Engineer: The target is a bacterial deoxyuridine 5'-triphosphate nucleotidohydrolase: MVQVSILRLEHAADLPLPAYETAHAAGMDLMACIPADITLGPGERAIIPAGFAIALPEGFEAQVRPRSGLAAKHGITVLNAPGTIDADYRGEVGVILINLGQTAFAISRGMRIAQMVVAPVSRAQWREAESLDDTQRGTGGFGSTGTGKKG

The starting design is a 92-residue minibinder: SIFRRYAALLERPDVDLATARDALNDVGIGAQFYRGDPEYRPEIIEFLEKAAEVFRDDPERRARIERFLEVFRDHPGDDRLFMDALMELMER

This is the structural model for those sequences.
């Protein structure tokens, strides 16, 4: 369990905060915190405010991911999935929805439109090398079989 | 309104740029829903003008703000142009 500060924004006063639906859920549903219904036609996108901001601890990120039901049934996905929230971001969480389906899709206030997953994230520190150790996969790949190993 | 509160935040003498950037993103997202609203349009325009001044020493971000302001003010019905400008505004 990791502690994450959450700020409910003024325009979300009537909406619940995100919560895990089950004990083993990996993510929390995000609700559309919009002032009025909108309709996404095929190919259209909008950034849907979720009504809260978070303060992730250092070493953690949050990712905004599609809900499988919306994707399967309506072609609604999160355009930039996984939408990464950095630990120092303090603005409102936004969901970039796009309609890749064939029919218009209506979004109403309080609709569950995405999910958010909080996870640890490693920071890479490079050590530049002149070559990399071989693996069964690394030198046997397309275009690199035996021919990419010339000194 | 919430947009006036964001504008007041930018007027604080010691506002840090990370706070201002977060406020800018919040107002940009909100603007999607008030493009034709005569009550809130002036407040959003005022915020964007103040944000451009806050970021005067970051010419790339100031240019993004000024482009978004131009689109919001002068082309409120052009959805593609609006979304392109908004996505650019929100780039880090």
């Amino acid at each position: 369990m990791v502690q994450v500060s959450i700020l409910r924004l003024e325009h979300a006063a009537d909406l619940p905060l995100p919560a895990y639906e089950t004990a083993h859920a990996a993510g929390m549903d995000l609700m559309a915190c919009i002032p009025a219904d909108i309709t996404l036609g095929p190919g259209e996108r909008a950034i849907i405010p979720a009504g809260f901001a978070i303060a992730l601890p250092e070493g953690f990120e949050a990712q905004v991911r599609p809900r499988s039901g919306l994707a399967a049934k309506h072609g609604i996905t999160v355009l930039n999935a996984p939408g990464t929230i950095d630990a120092d971001y303090r603005g409102e969480v936004g969901v970039i929805l796009i309609n890749l389906g064939q029919t218009a899709f209506a979004i109403s206030r309080g609709m569950r439109i995405a999910q958010m997953v909080v996870a640890p994230v490693s920071r890479a520190q490079w050590r530049e090398a002149e070559s990399l150790d071989d693996t069964q996969r690394g030198t046997g790949g397309f275009g690199s079989t035996g021919t990419g190993k010339k000194g | 309104s919430i947009f006036r509160r964001y504008a007041a935040l930018l007027e604080r003498p010691d506002v840090d740029l990370a706070t201002a950037r977060d406020a800018l993103n919040d107002v940009g997202i909100g603007a999607q829903f008030y493009r034709g609203d005569p009550e809130y349009r002036p407040e959003i325009i005022e915020f964007l003008e103040k944000a451009a001044e806050v970021f005067r020493d970051d010419p790339e971000r100031r240019a993004r703000i000024e482009r978004f302001l131009e689109v919001f003010r002068d082309h409120p019905g052009d959805d593609r142009l609006f979304m392109d400008a908004l996505m650019e505004l929100m780039e880090r």

How does it sit?

Analyst: Every structure and binding effect here is computed, not measured. On binder helix 2, I29, Q32 and F33 cover a hydrophobic target patch around I47 and P49, while D22 and D26 meet the target loop from R90 to E92. Helix 5 lays M83, L86, M87 and M90 along the target strand from R45 to I47. Binder R5, D84 and R92 form salt bridges with target E10, R45 and D86, respectively.

Engineer: Can the F33->V design out-bind this starting parent?

Analyst: No, it is predicted to fall far short. Phenylalanine rests against target I34, P35, I38 and P49, and with valine the binder has no reliable placement. Valine is probably too short to span that patch.

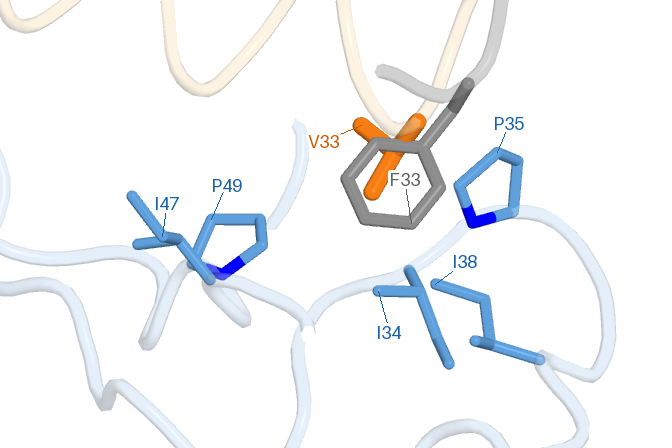
F33->V near target I34, P35, I38, I47 and P49, with the old side chain gray, the new one orange and target residues blue. The close-ups each come from a single predicted structure, whose polar contacts are dashed; the discussion ignores those that don't recur across predictions.

Engineer: Does L86->E leave affinity intact?

Analyst: No, predicted affinity drops sharply. Leucine touches target I47, while the glutamate design's position is uncertain. Putting a charge against that hydrophobic side chain is likely costly.

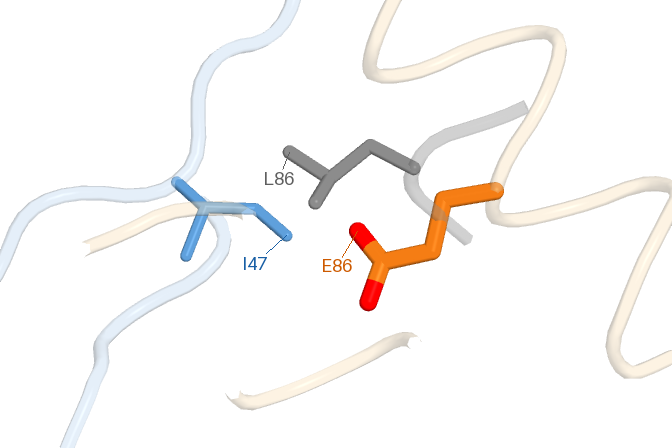
L86->E beside target I47.

Engineer: What does D79->K do to binding?

Analyst: It greatly strengthens predicted binding. Aspartate has no lasting target contact, whereas lysine lies against target E44 and forms a salt bridge with it. The longer, positive side chain apparently outweighs losses elsewhere: binder D22 gives up its hydrogen bond to the target R90 backbone, and both D22 and D26 lose touch with target G91. This design becomes the parent.

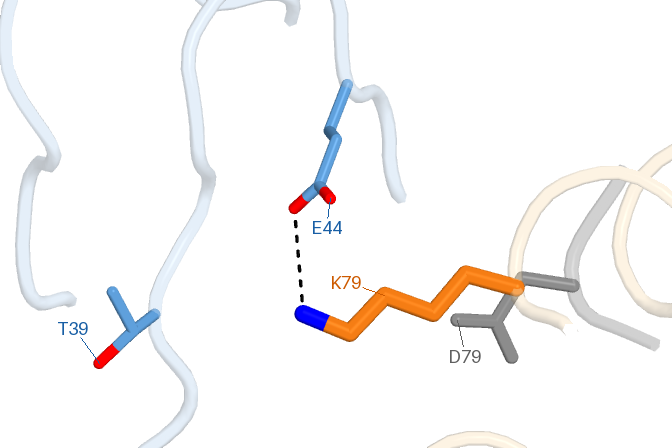
D79->K with target T39 and E44.

Engineer: Can M83->Q out-bind the new parent?

Analyst: No, it is expected to fall short. Methionine nestles against target R45 and A46; glutamine instead hydrogen-bonds to the R45 backbone. That bond seems not to repay the lost packing.

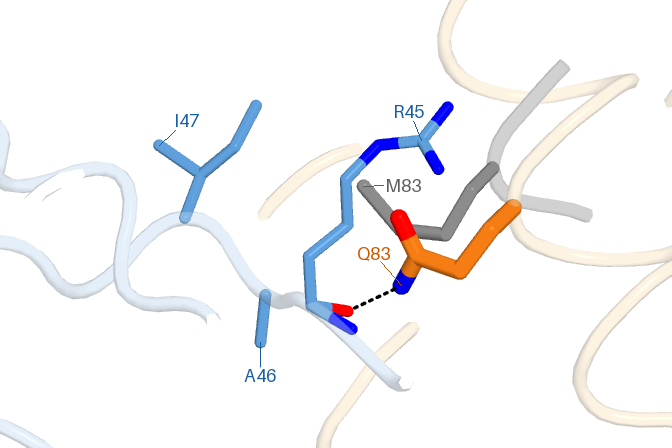
M83->Q alongside target R45, A46 and I47.

Engineer: Is affinity intact after I29->L?

Analyst: No, computed affinity falls steeply. Isoleucine contacts target I47 and P49. Leucine keeps I47 but trades P49 for target E92. Binder M87 gains target I96, while binder Y34 loses target P35. Since leucine and isoleucine are isomers, shape appears to matter beyond hydrophobicity.

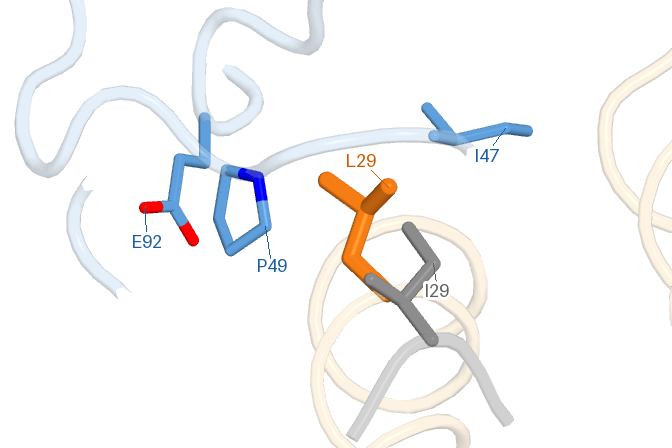
I29->L among target I47, P49 and E92.

Engineer: How does L86->V affect binding?

Analyst: It weakens modelled binding considerably. In this parent leucine only grazes target I47, and so does valine, so the contacts do not explain the loss.

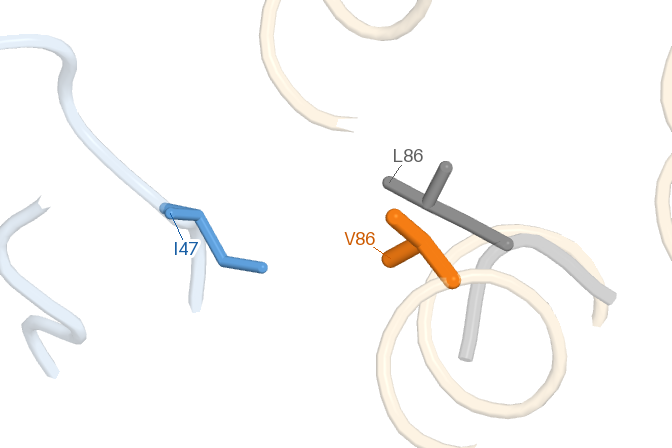
L86->V next to target I47.

Engineer: Can Q32->I beat the parent?

Analyst: No, it is predicted to bind far less well. Glutamine lies against target I47 and hydrogen-bonds to its backbone. Isoleucine's side chain cannot make that bond, which may be why the binder has no dependable docking position.

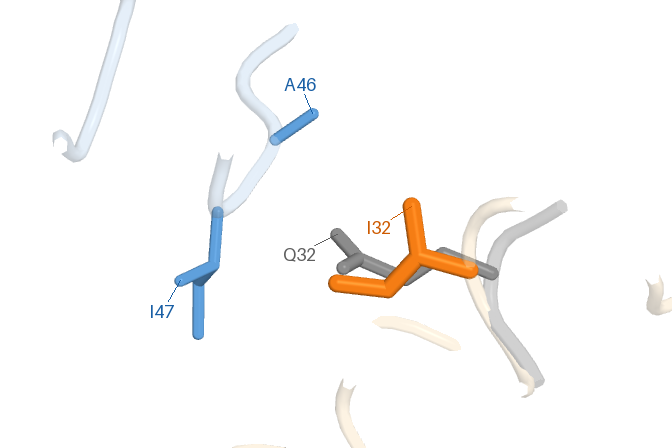
Q32->I, laid onto the parent's pose, with target A46 and I47.

Engineer: Does Q32->M preserve affinity?

Analyst: No, expected affinity drops heavily, and the placement is again uncertain. Methionine has roughly glutamine's reach without its amide, which further suggests that the bond to the target I47 backbone matters.

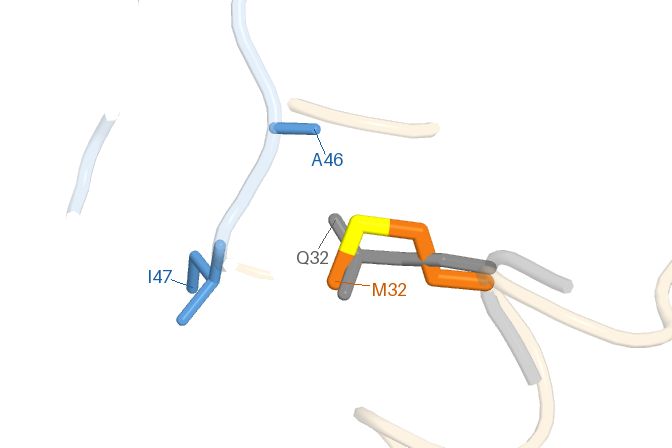
Q32->M, superimposed on the parent's pose, near target A46 and I47.

Engineer: What happens to binding with M83->D?

Analyst: It becomes much weaker in the prediction. Methionine's packing against target R45 and A46 shrinks to a glancing contact with R45. Binder K79 loses its salt bridge with target E44, although binder K79 and D26 gain hydrogen bonds to the backbones of target R45 and E92, respectively. As with glutamine, a polar side chain seems a poor substitute, even an acid near arginine.

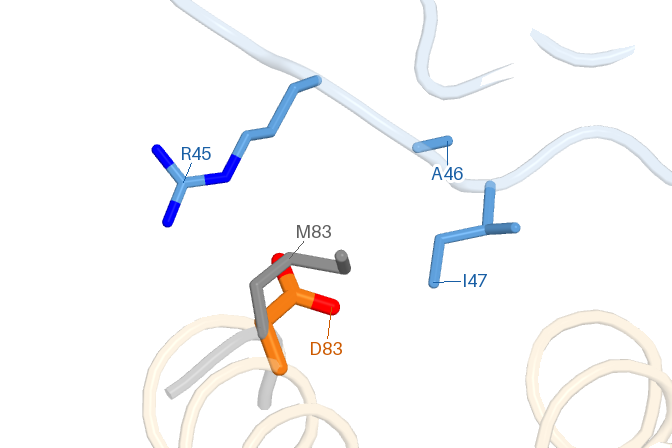
M83->D with target R45, A46 and I47.

Engineer: Can Y34->F + K79->S out-bind the parent?

Analyst: No, the pair is predicted to fall well behind. Either ring at binder position 34 touches target P35. Serine only brushes target E44, losing the salt bridge, while binder M83 gains target I47. The lost bridge is a plausible cause, but neither replacement is tested alone.

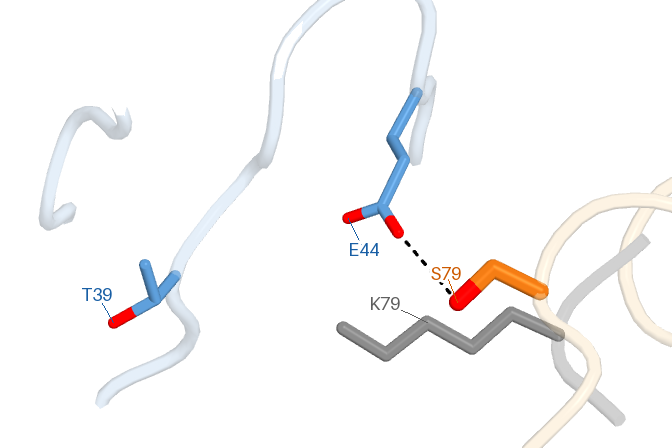
The K79->S replacement near target T39 and E44.

Engineer: Does I29->P leave affinity intact?

Analyst: No, modelled affinity plunges. Isoleucine's contacts with target I47 and P49 vanish, and proline makes no persistent ones of its own. Lacking a backbone amide hydrogen, it may also distort helix 2.

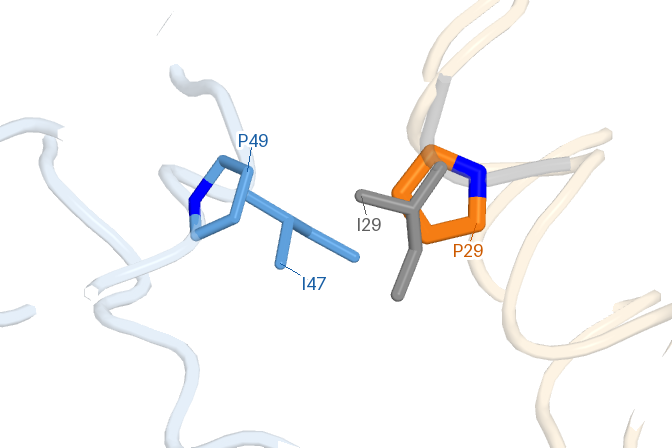
I29->P beside target I47 and P49.

Engineer: What does F33->W do to binding?

Analyst: It greatly weakens predicted binding. Tryptophan retains target I34, P35, I38 and P49, adds A46 and I48, and hydrogen-bonds to the target I47 backbone. Those contacts do not account for the loss; perhaps the larger ring fits only with strain.

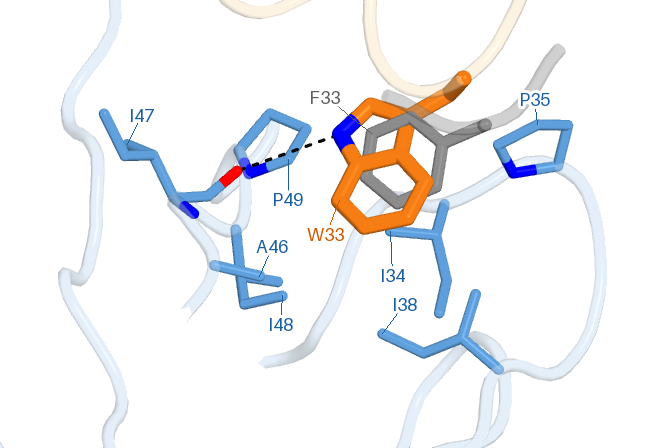
F33->W amid target I34, P35, I38, A46, I47, I48 and P49.

Engineer: Can Q32->R + F33->Q bind more tightly than the parent?

Analyst: No, computed binding is far weaker. The parent's residues supply the bond to the target I47 backbone and aromatic cover for the neighboring patch. With both replaced, the binder cannot be placed with confidence, and either change could be responsible.

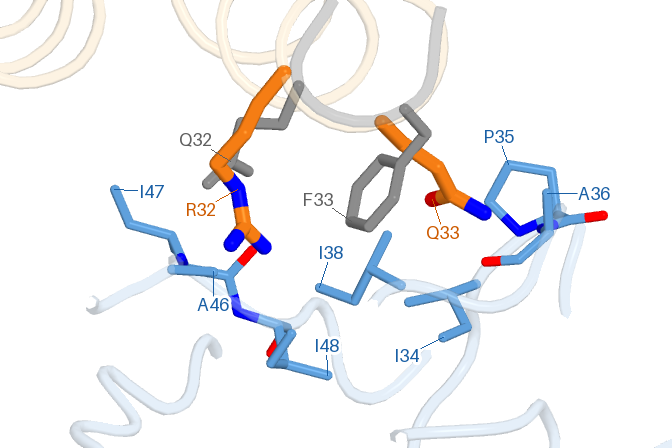
Q32->R + F33->Q, laid onto the parent's pose, with target I34, P35, A36, I38, A46, I47 and I48.

Engineer: Does affinity hold with F33->L?

Analyst: No, predicted affinity drops. Leucine keeps target P49 but loses I34, P35 and I38, while binder Q32 picks up target A46. Together with valine and tryptophan, this suggests that the patch suits phenylalanine's particular size and shape.

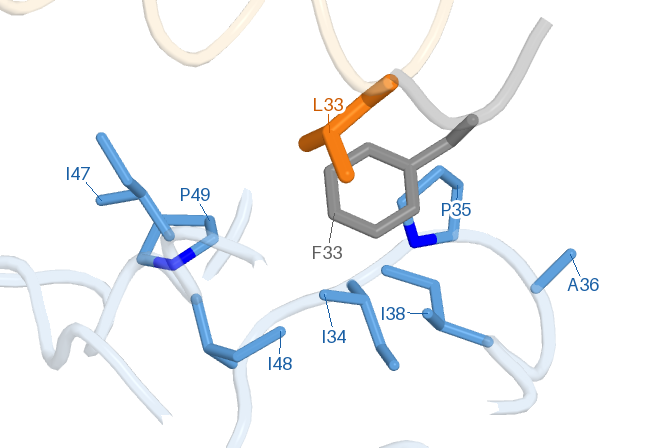
F33->L among target I34, P35, A36, I38, I47, I48 and P49.

Engineer: What is the effect of I29->Y + F33->V?

Analyst: Binding is expected to weaken greatly. Tyrosine keeps target I47 and P49, but valine reaches only target P35 and I38, losing I34 and P49. Binder Q32 and M87 gain target A46 and I96, respectively. F33->V alone hurts the starting design, so tyrosine's share is unclear.

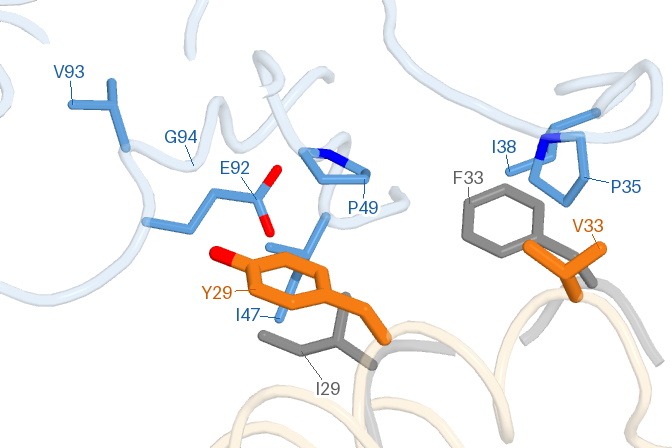
I29->Y + F33->V with target P35, I38, I47, P49, E92, V93 and G94.

Engineer: Can Q32->Y out-bind the parent?

Analyst: No, it falls far short in the prediction. Glutamine bonds to the target I47 backbone, whereas tyrosine yields no trustworthy bound arrangement. Its bulky ring probably cannot put a hydrogen-bonding group where the amide sits.

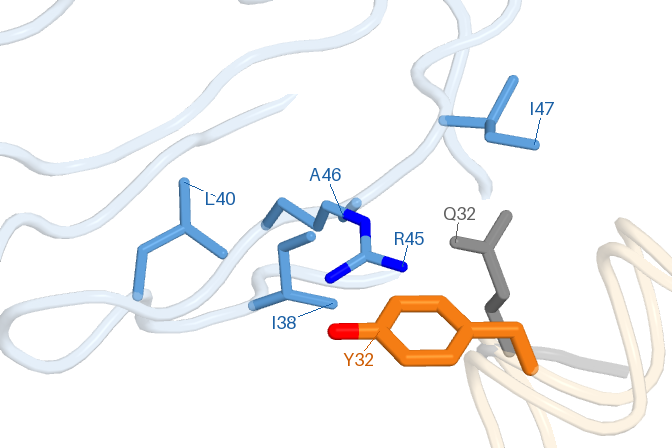
Q32->Y, overlaid on the parent's pose, near target I38, L40, R45, A46 and I47.

Engineer: Does N25->S + I29->M leave affinity unchanged?

Analyst: No, predicted affinity actually increases. Asparagine has no stable target contact, while serine hydrogen-bonds to target Y89. Methionine keeps isoleucine's partners, target I47 and P49, and extends to E92 and G94, plausibly because it is longer and more flexible. Binder D22 also gains contact with target R90 and G91, and binder D26 a hydrogen bond to the target E92 backbone. Neither replacement can be credited alone, and both carry forward into the new parent.

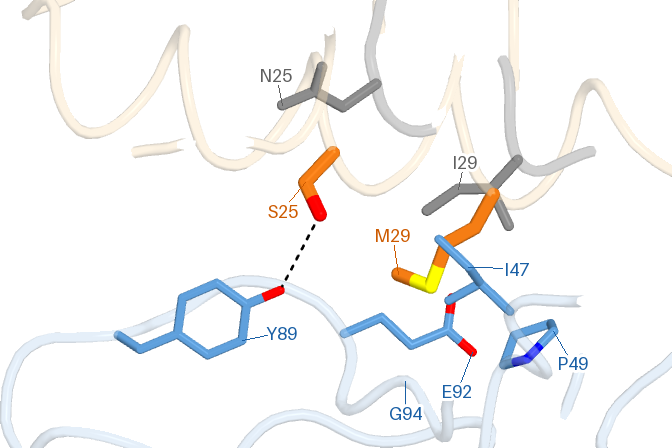
N25->S + I29->M with target I47, P49, Y89, E92 and G94.

Engineer: What does I2->R do to binding?

Analyst: It strengthens modelled binding. Isoleucine, on helix 1, makes no consistent target contact, while arginine leans against H11 in a target loop. Its longer reach probably extends the interface beside the salt bridge between binder R5 and target E10. This replacement is kept.

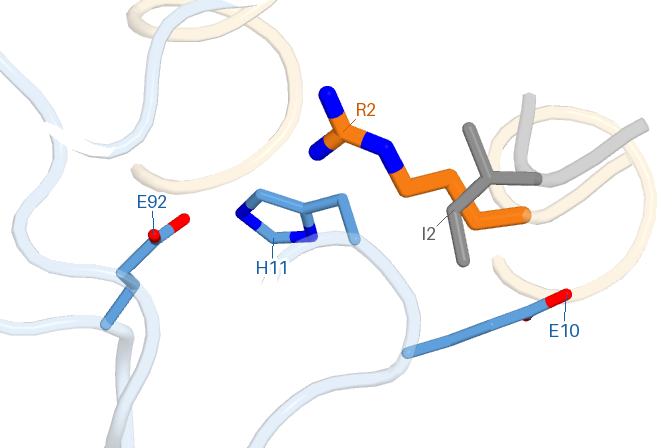
I2->R near target E10, H11 and E92.

Engineer: Which design is best overall?

Analyst: The one carrying I2->R + N25->S + I29->M + D79->K: SRFRRYAALLERPDVDLATARDALSDVGMGAQFYRGDPEYRPEIIEFLEKAAEVFRDDPERRARIERFLEVFRDHPGDKRLFMDALMELMER

It is predicted to bind far better than the start, with a confidently modelled interface.

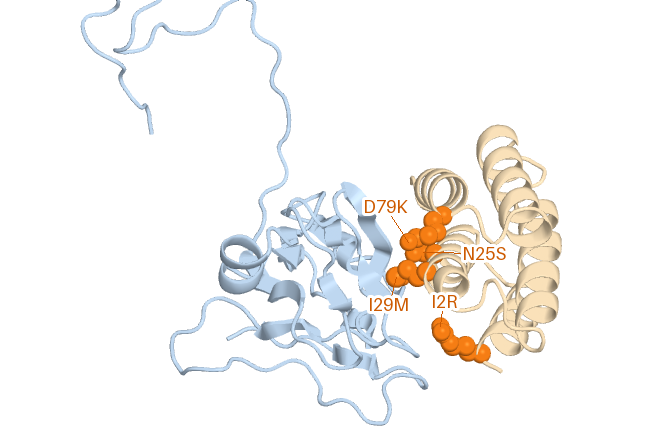
The whole final complex, with the target pale blue, the binder pale orange and side chains that differ from the start as orange spheres.

Engineer: So what does this target want from a binder?

Analyst: The predictions favor a closely fitted core around target I47. On binder helix 2, that means phenylalanine at 33 for the hydrophobic patch, glutamine at 32 to bond with the target backbone, and a hydrophobic side chain at 29 that reaches both target I47 and P49. Methionine there does best, in combination with serine at 25 facing target Y89. On helix 5, they favor methionine at 83 and leucine at 86. At the edges they reward long, positive side chains at previously unengaged positions: lysine at 79 for target E44 and arginine at 2 for target H11.

They argue against shrinking or enlarging binder F33, removing the amide at 32, placing leucine or proline at 29, making 83 polar, and shortening or charging 86. Extra contacts alone do not ensure better predicted binding.